Designing a minibinder against a MazG domain

The target is the putative catalytic core domain-containing protein of NTP pyrophosphohydrolase MazG from Actinomycetes.

Target sequence: MTSTPAEDSALWATARRSAAALDAANGTGPHETALRLIKLSEEVGEVHQAYIGMTGQNPRKGVTHDRSDVAAELCDVIITAATALHLFTDDPAGALEEHARRVGRRVTEWAPRSQSGA

Starting binder: SNILKLSERTKKIVEKGSKLMLKLMKDPGISDDEILEAIKKFVKKEFKGESPAFIRNVNFAFEVMLDLYKQ

Computed backbone of the complex, before any changes:
Amino acid sequence: MTSTPAEDSALWATARRSAAALDAANGTGPHETALRLIKLSEEVGEVHQAYIGMTGQNPRKGVTHDRSDVAAELCDVIITAATALHLFTDDPAGALEEHARRVGRRVTEWAPRSQSGA
Amino acid sequence: SNILKLSERTKKIVEKGSKLMLKLMKDPGISDDEILEAIKKFVKKEFKGESPAFIRNVNFAFEVMLDLYKQ
């Protein structure tokens, strides 16, 4: 009995372990819920800082980051959100997969001419 | 970044805000709006220098916290 596709197993294994560790340390009450949502905001801030560092907007520091740093911070946002999702559903991977299918259908409906030029 | 670990500064500030919220909730005459207004002032002071978006998201997280305590 296979549990997940290879890509999902790494993402969700990490998110489950992270959520379990946070549950053990802090519980799953209102305080921990707020902390997980605030952590997501911190990770988004790190994406912004990596982008600034990539473009060299601070001339005193110059270029301190590259595209791979921005990509890594975006991956951290995804994992952080997946970790937080464990507080809101008993089946986080299933919930995301189902939601992604709905969004995919809406994107196809919104852009009906996207295939004409392909 | 460390996905398991919120910065110690942020953890401590959120802990202080949570205690403030719980203290205010014990006042039988205080409204939710008054609680959240006191929290907004606390957050603005403690997170001075953070982006407006970050401060706004912290305030939303405290709104979630209050809602959960009242369920």

All structures and binding effects described here are computed predictions, not laboratory measurements.

1. Problem: Should we worry that changing binder Ser18 to Asp might wreck binding? Solution: No, it is predicted to enhance it. The starting binder has no reliable placement, whereas this mutant docks with Asp18, in helix 1, hydrogen-bonded to target His31. A carboxylate is a natural partner for histidine. This becomes the best design so far.

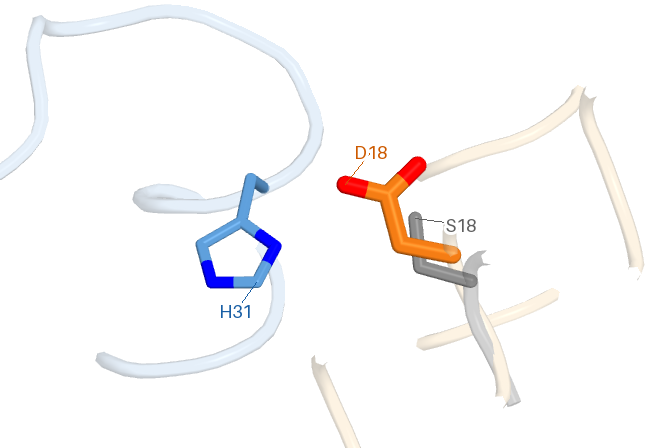
Ser18 to Asp beside target His31, with the old side chain gray, the new one orange and target residues blue. Dashes in these pictures mark polar contacts in a single prediction; only those that persist from model to model count as bonds in the text.

2. Problem: Is binder Leu6 to Ala a favourable replacement? Solution: Yes, it is predicted to be favourable, and it is kept. In the opening loop, leucine touches target Leu35, Ile38, Lys39 and Glu42, while alanine reaches only Lys39. However, binder Ser7 gains a backbone hydrogen bond to target Glu42, which may outweigh the lost packing.

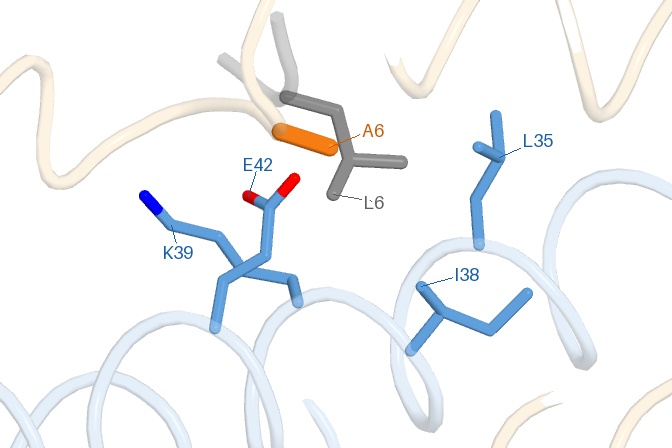
Leu6 to Ala, with target Leu35, Ile38, Lys39 and Glu42.

3. Problem: Could Lys5 to Arg with Ala6 to Ile cost the binder some grip? Solution: No, the modelled grip stays about the same. Position 5 keeps its backbone hydrogen bond to target Lys39, Ile6 recovers leucine's former contacts, and binder Ser1 gains a hydrogen bond to target Glu73. The added contacts bring no evident benefit, and neither replacement is kept.

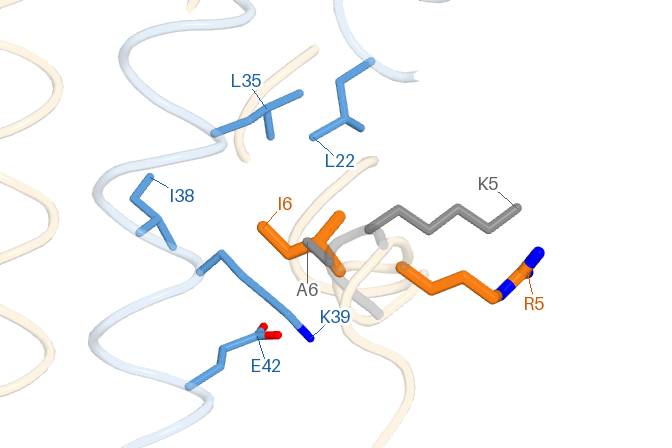
Lys5 to Arg and Ala6 to Ile, with target Leu22, Leu35, Ile38, Lys39 and Glu42.

4. Problem: With Ile3 to Thr and Phe54 to Trp, does the binder hold more tightly than the best design so far? Solution: No, it is expected to hold less tightly, so both are dropped. Loop residue 3 leaves target Asp76 and Ile79 and only grazes Lys39 and Glu43, while binder Ser1 loses a hydrogen bond to that glutamate. Trp54 keeps phenylalanine's contacts, making the smaller, polar threonine the likelier cause.

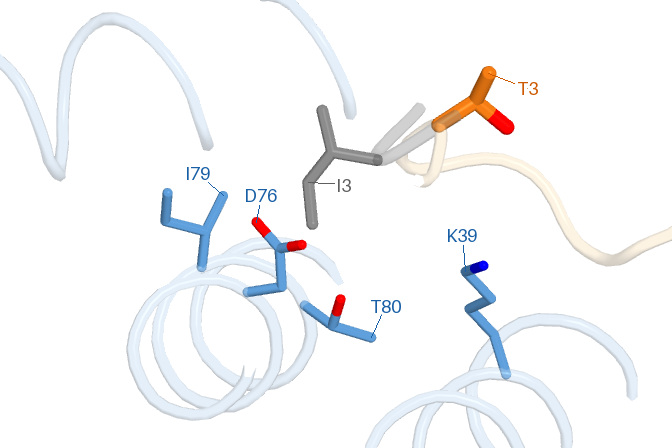
Ile3 to Thr, with target Lys39, Asp76, Ile79 and Thr80.

5. Problem: Would binder Leu68 to Phe disrupt binding? Solution: Yes, predicted binding is severely disrupted. Leu68, in helix 3, rests against target Pro30 and Thr33, but the mutant cannot be reliably placed. A rigid ring may not fit there, and leucine stays.

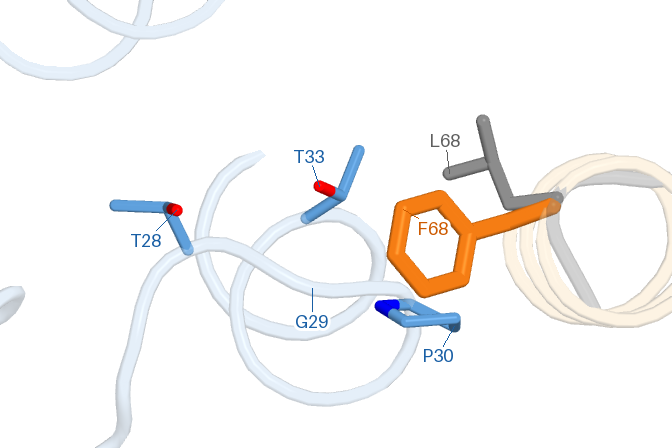
Leu68 to Phe overlaid on the earlier pose, with target Thr28, Gly29, Pro30 and Thr33.

6. Problem: Are binder Lys11 to Leu, Asn57 to Ser and Tyr69 to Leu likely to harm binding? Solution: Yes, great harm is predicted, and none is kept. Beforehand, Lys11 brushes target Leu35, Asn57 hydrogen-bonds to target Ser41, and Tyr69 meets target Pro30. The mutant has no dependable docking. Serine may be too short for that bond, though its effect is not isolated.

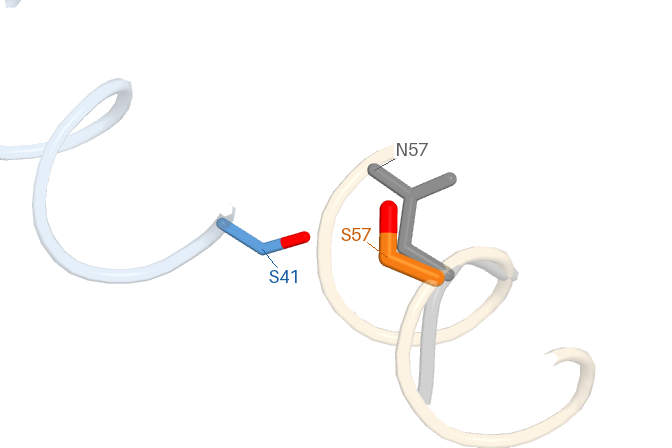
Asn57 to Ser overlaid on the earlier pose, with target Ser41.

7. Problem: Are binder Glu15 to Ser, Asp18 to Glu and Lys40 to Arg cause for worry? Solution: No, they seem to leave predicted binding alone. Glu18 preserves the hydrogen bond to target His31, suggesting either acid serves. Position 15 still skims that histidine, position 40 makes no lasting contact, and binder Lys11 settles against target Leu35. The best design so far is unchanged.

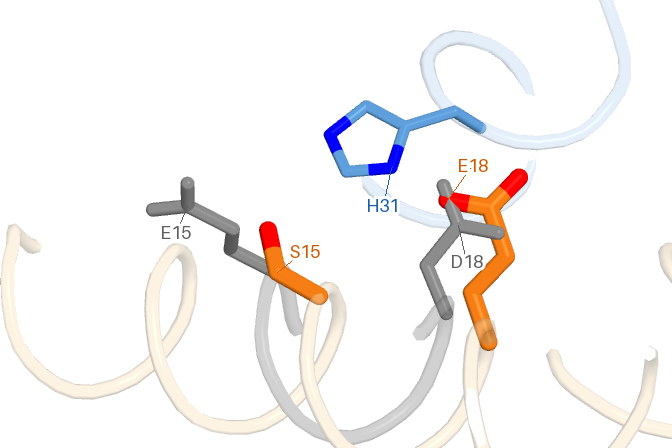
Asp18 to Glu and Glu15 to Ser, with target His31.

8. Problem: Is combining binder Glu15 to Asp, Ala61 to Leu and Tyr69 to Phe favourable? Solution: No, it is computed to be very unfavourable. No clear binding arrangement survives, and the set is discarded. Ala61, in helix 3, nestles against target Ala34 and Ile38, where leucine may be too bulky. The replacements near target His31 and Pro30 could also contribute.

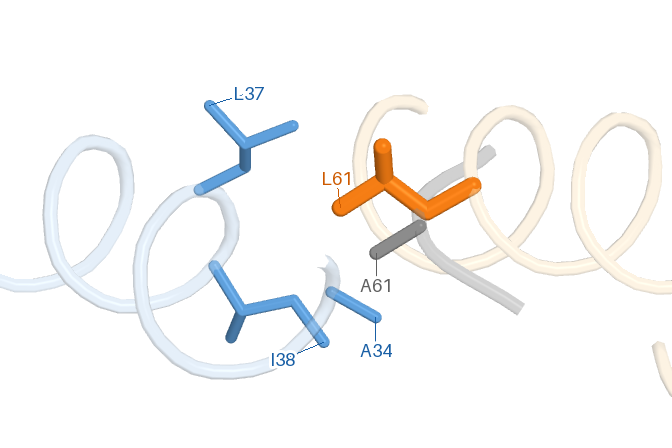
Ala61 to Leu, with target Ala34, Leu37 and Ile38.

9. Problem: Could Asn57 to Val with Tyr69 to Val loosen the binder's grip? Solution: Yes, the modelled grip loosens greatly. Docking becomes uncertain, and both are dropped. Valine can neither reproduce asparagine's side-chain hydrogen bonding, here to target Ser41, nor offer target Pro30 an aromatic ring. Either loss could matter.

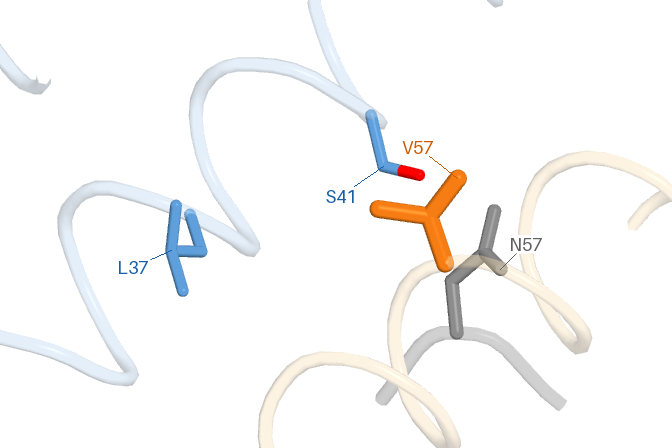
Asn57 to Val, with target Leu37 and Ser41.

10. Problem: Does a binder with Lys5 to Asn and Glu8 to Lys bind more tightly than the best design so far? Solution: Yes, tighter binding is predicted, and both carry forward. Position 5 retains its backbone hydrogen bond to target Lys39, and position 8, in helix 1, has no stable partner on the target before or after. The contacts do not explain the gain.

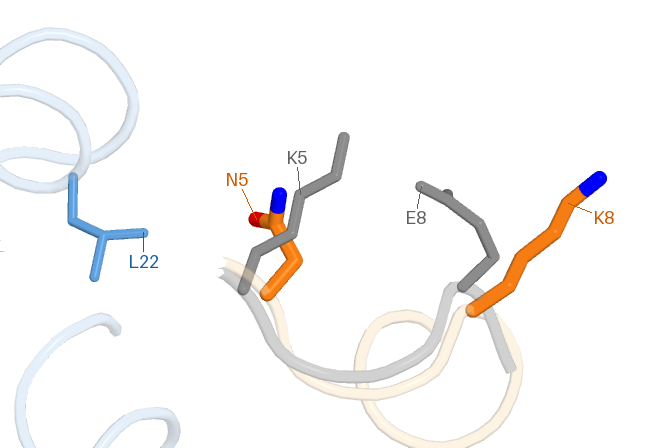
Lys5 to Asn and Glu8 to Lys, with target Leu22.

11. Problem: Would binder Glu50 to Lys disrupt binding? Solution: No, computed binding looks undisturbed. Neither residue at this loop position steadily engages the target, which may explain why reversing the charge is tolerated, although binder Phe54 loses contact with target Ile38. Glu50 stays.

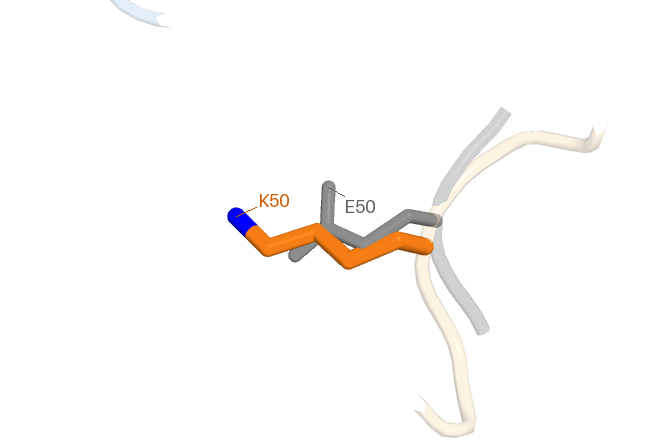
Glu50 to Lys, with no target residue near enough to draw.

12. Problem: Are binder Asn2 to Gln, Thr10 to Arg and Leu68 to Ile likely to be harmful? Solution: Yes, they are predicted to be very harmful, and all are dropped. Originally, Asn2 makes a backbone hydrogen bond to target Lys39, and Leu68 meets target Pro30 and Thr33. Thr10, in helix 1, touches target Ile38 and hydrogen-bonds to target Glu42. The mutant finds no convincing position, perhaps because arginine crowds this spot, but the three effects cannot be separated.

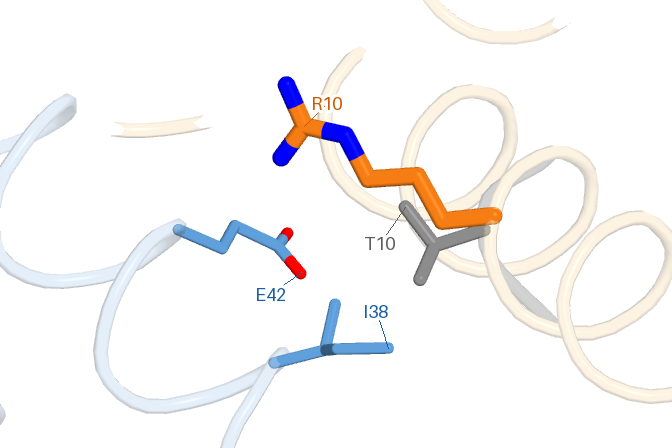
Thr10 to Arg, with target Ile38 and Glu42.

13. Problem: Should we fear that binder Ile30 to Leu, Glu46 to Gly and Val58 to Ser might wreck binding? Solution: No, they are expected to enhance it, and all are kept. Positions 30 and 46 make no persistent target contact, and position 58, in helix 3, touches target Ile38 as before. Binder Val14 gains contact with target His31, possibly through a subtle repositioning. No single replacement can be credited.

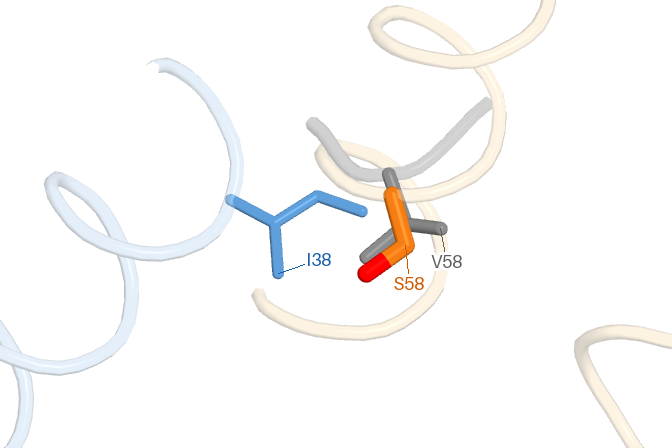
Val58 to Ser, with target Ile38.

14. Problem: Is binder Met65 to Leu a favourable change? Solution: No, it is predicted to be highly unfavourable. Both side chains reach target Pro30 from helix 3, but binder Val14, Ser58 and Ala61 lose contact with target His31, Ile38 and Ala34, respectively. Branched leucine may shift the helices where flexible methionine adapts. Met65 stays.

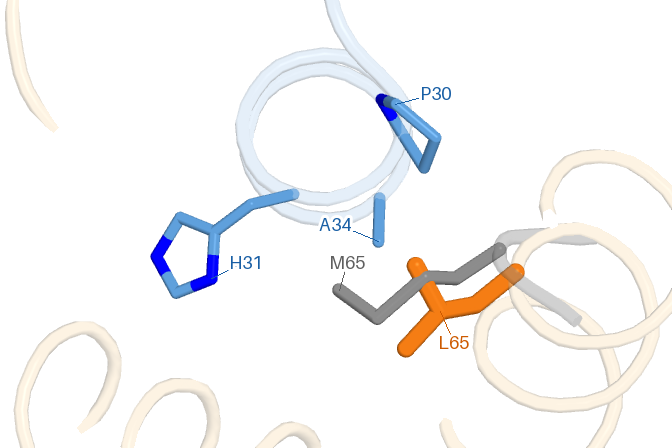
Met65 to Leu, with target Pro30, His31 and Ala34.

15. Problem: Could Asn2 to Tyr, Ile3 to Leu and Phe54 to Asp cost the binder some grip? Solution: Yes, the predicted grip weakens sharply. The mutant lacks a trustworthy placement and is set aside. Phe54, in helix 3, covers target Ile38, Ser41 and Glu42, so aspartate may both sacrifice packing and repel the glutamate. The loop replacements could also disturb contacts with target Lys39, Asp76 and Ile79.

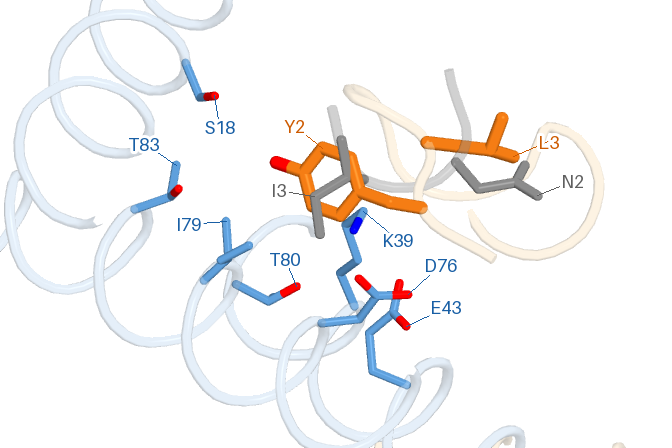
Asn2 to Tyr and Ile3 to Leu, with target residues including Lys39, Asp76 and Ile79.

16. Problem: With Ala6 to Ser, Phe54 to Val and Met65 to Val, does the binder hold more tightly than the best design so far? Solution: No, far weaker binding is predicted, and none is kept. The complex becomes ill-defined. Valines may be too short to replace Phe54 over target Ile38 and Met65 at target Pro30, while serine adds polarity beside target Lys39.

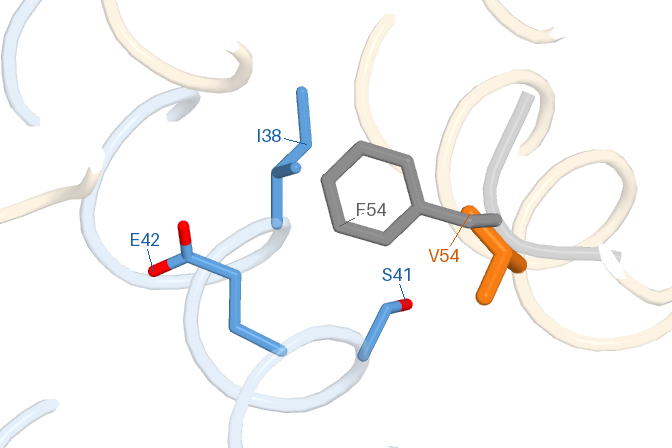
Phe54 to Val, with target Ile38, Ser41 and Glu42.

17. Problem: Would binder Val14 to Met, Phe54 to Tyr and Ser58 to Asp disrupt binding? Solution: Yes, modelled binding is badly disrupted. No reliable docking remains, and all are discarded. Val14 lies against target His31 and Leu35, while Phe54 and Ser58 share target Ile38. Extra bulk or charge may not suit this largely nonpolar patch.

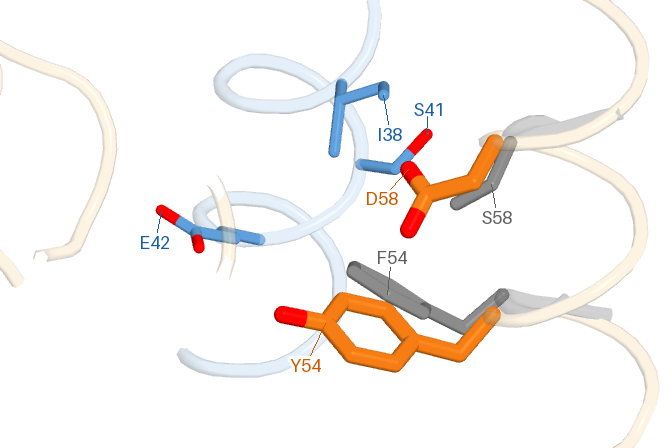
Phe54 to Tyr and Ser58 to Asp overlaid on the earlier pose, with target Ile38, Ser41 and Glu42.

18. Problem: Is binder Asp18 to Tyr likely to harm binding? Solution: Yes, severe harm is predicted, so Asp18 stays. Aspartate hydrogen-bonds to target His31, whereas tyrosine, like the original serine, leaves the binder's position unresolved. Since glutamate is tolerated, this site seems to prefer a carboxylate to a hydroxyl.

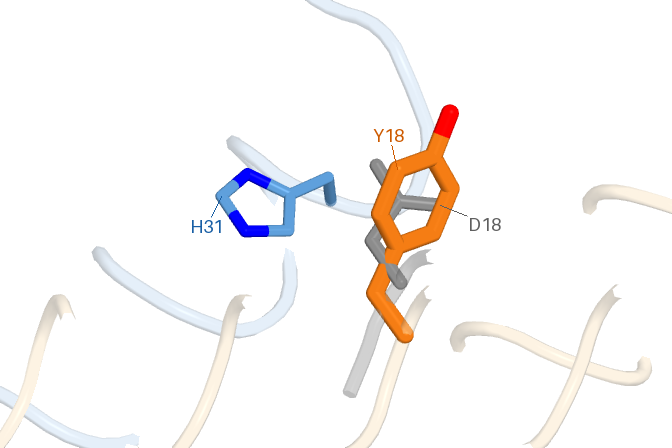
Asp18 to Tyr, with target His31.

The best design overall is mutant 13, predicted to bind far better than the start: SNILNASKRTKKIVEKGDKLMLKLMKDPGLSDDEILEAIKKFVKKGFKGESPAFIRNSNFAFEVMLDLYKQ

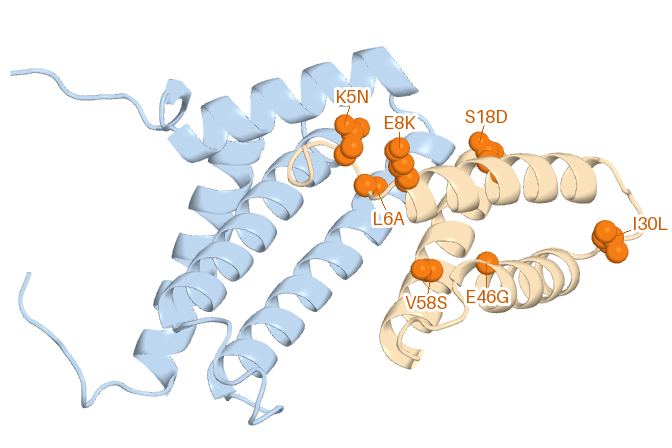
The final complex, with the target pale blue, the binder pale orange and side chains that differ from the start as orange spheres.

The predictions favour a binder that covers the target from Pro30 to Glu42. In the binder's opening loop, Asn2 and Asn5 make backbone hydrogen bonds to target Lys39, and alanine suffices at position 6. Nonpolar Ile3 reaches target Asp76 and Ile79, and Leu4 meets target Ser18 and Leu22. Small hydroxyl-bearing residues, binder Ser7 and Thr10, hydrogen-bond to target Glu42. Compact Val14 and an acid at binder position 18 engage target His31.

Along binder helix 3, the predictions favour Phe54 and small residues at 58 and 61 around target Ile38, then Met65, Leu68 and Tyr69 around target Pro30. The clearest replacements to avoid are Asp18 to Tyr, Met65 to Leu and Leu68 to Phe, each very damaging to predicted binding on its own. Changes at binder Ile3, Phe54, Asn57 and Tyr69 also look risky, though they appear only in combinations.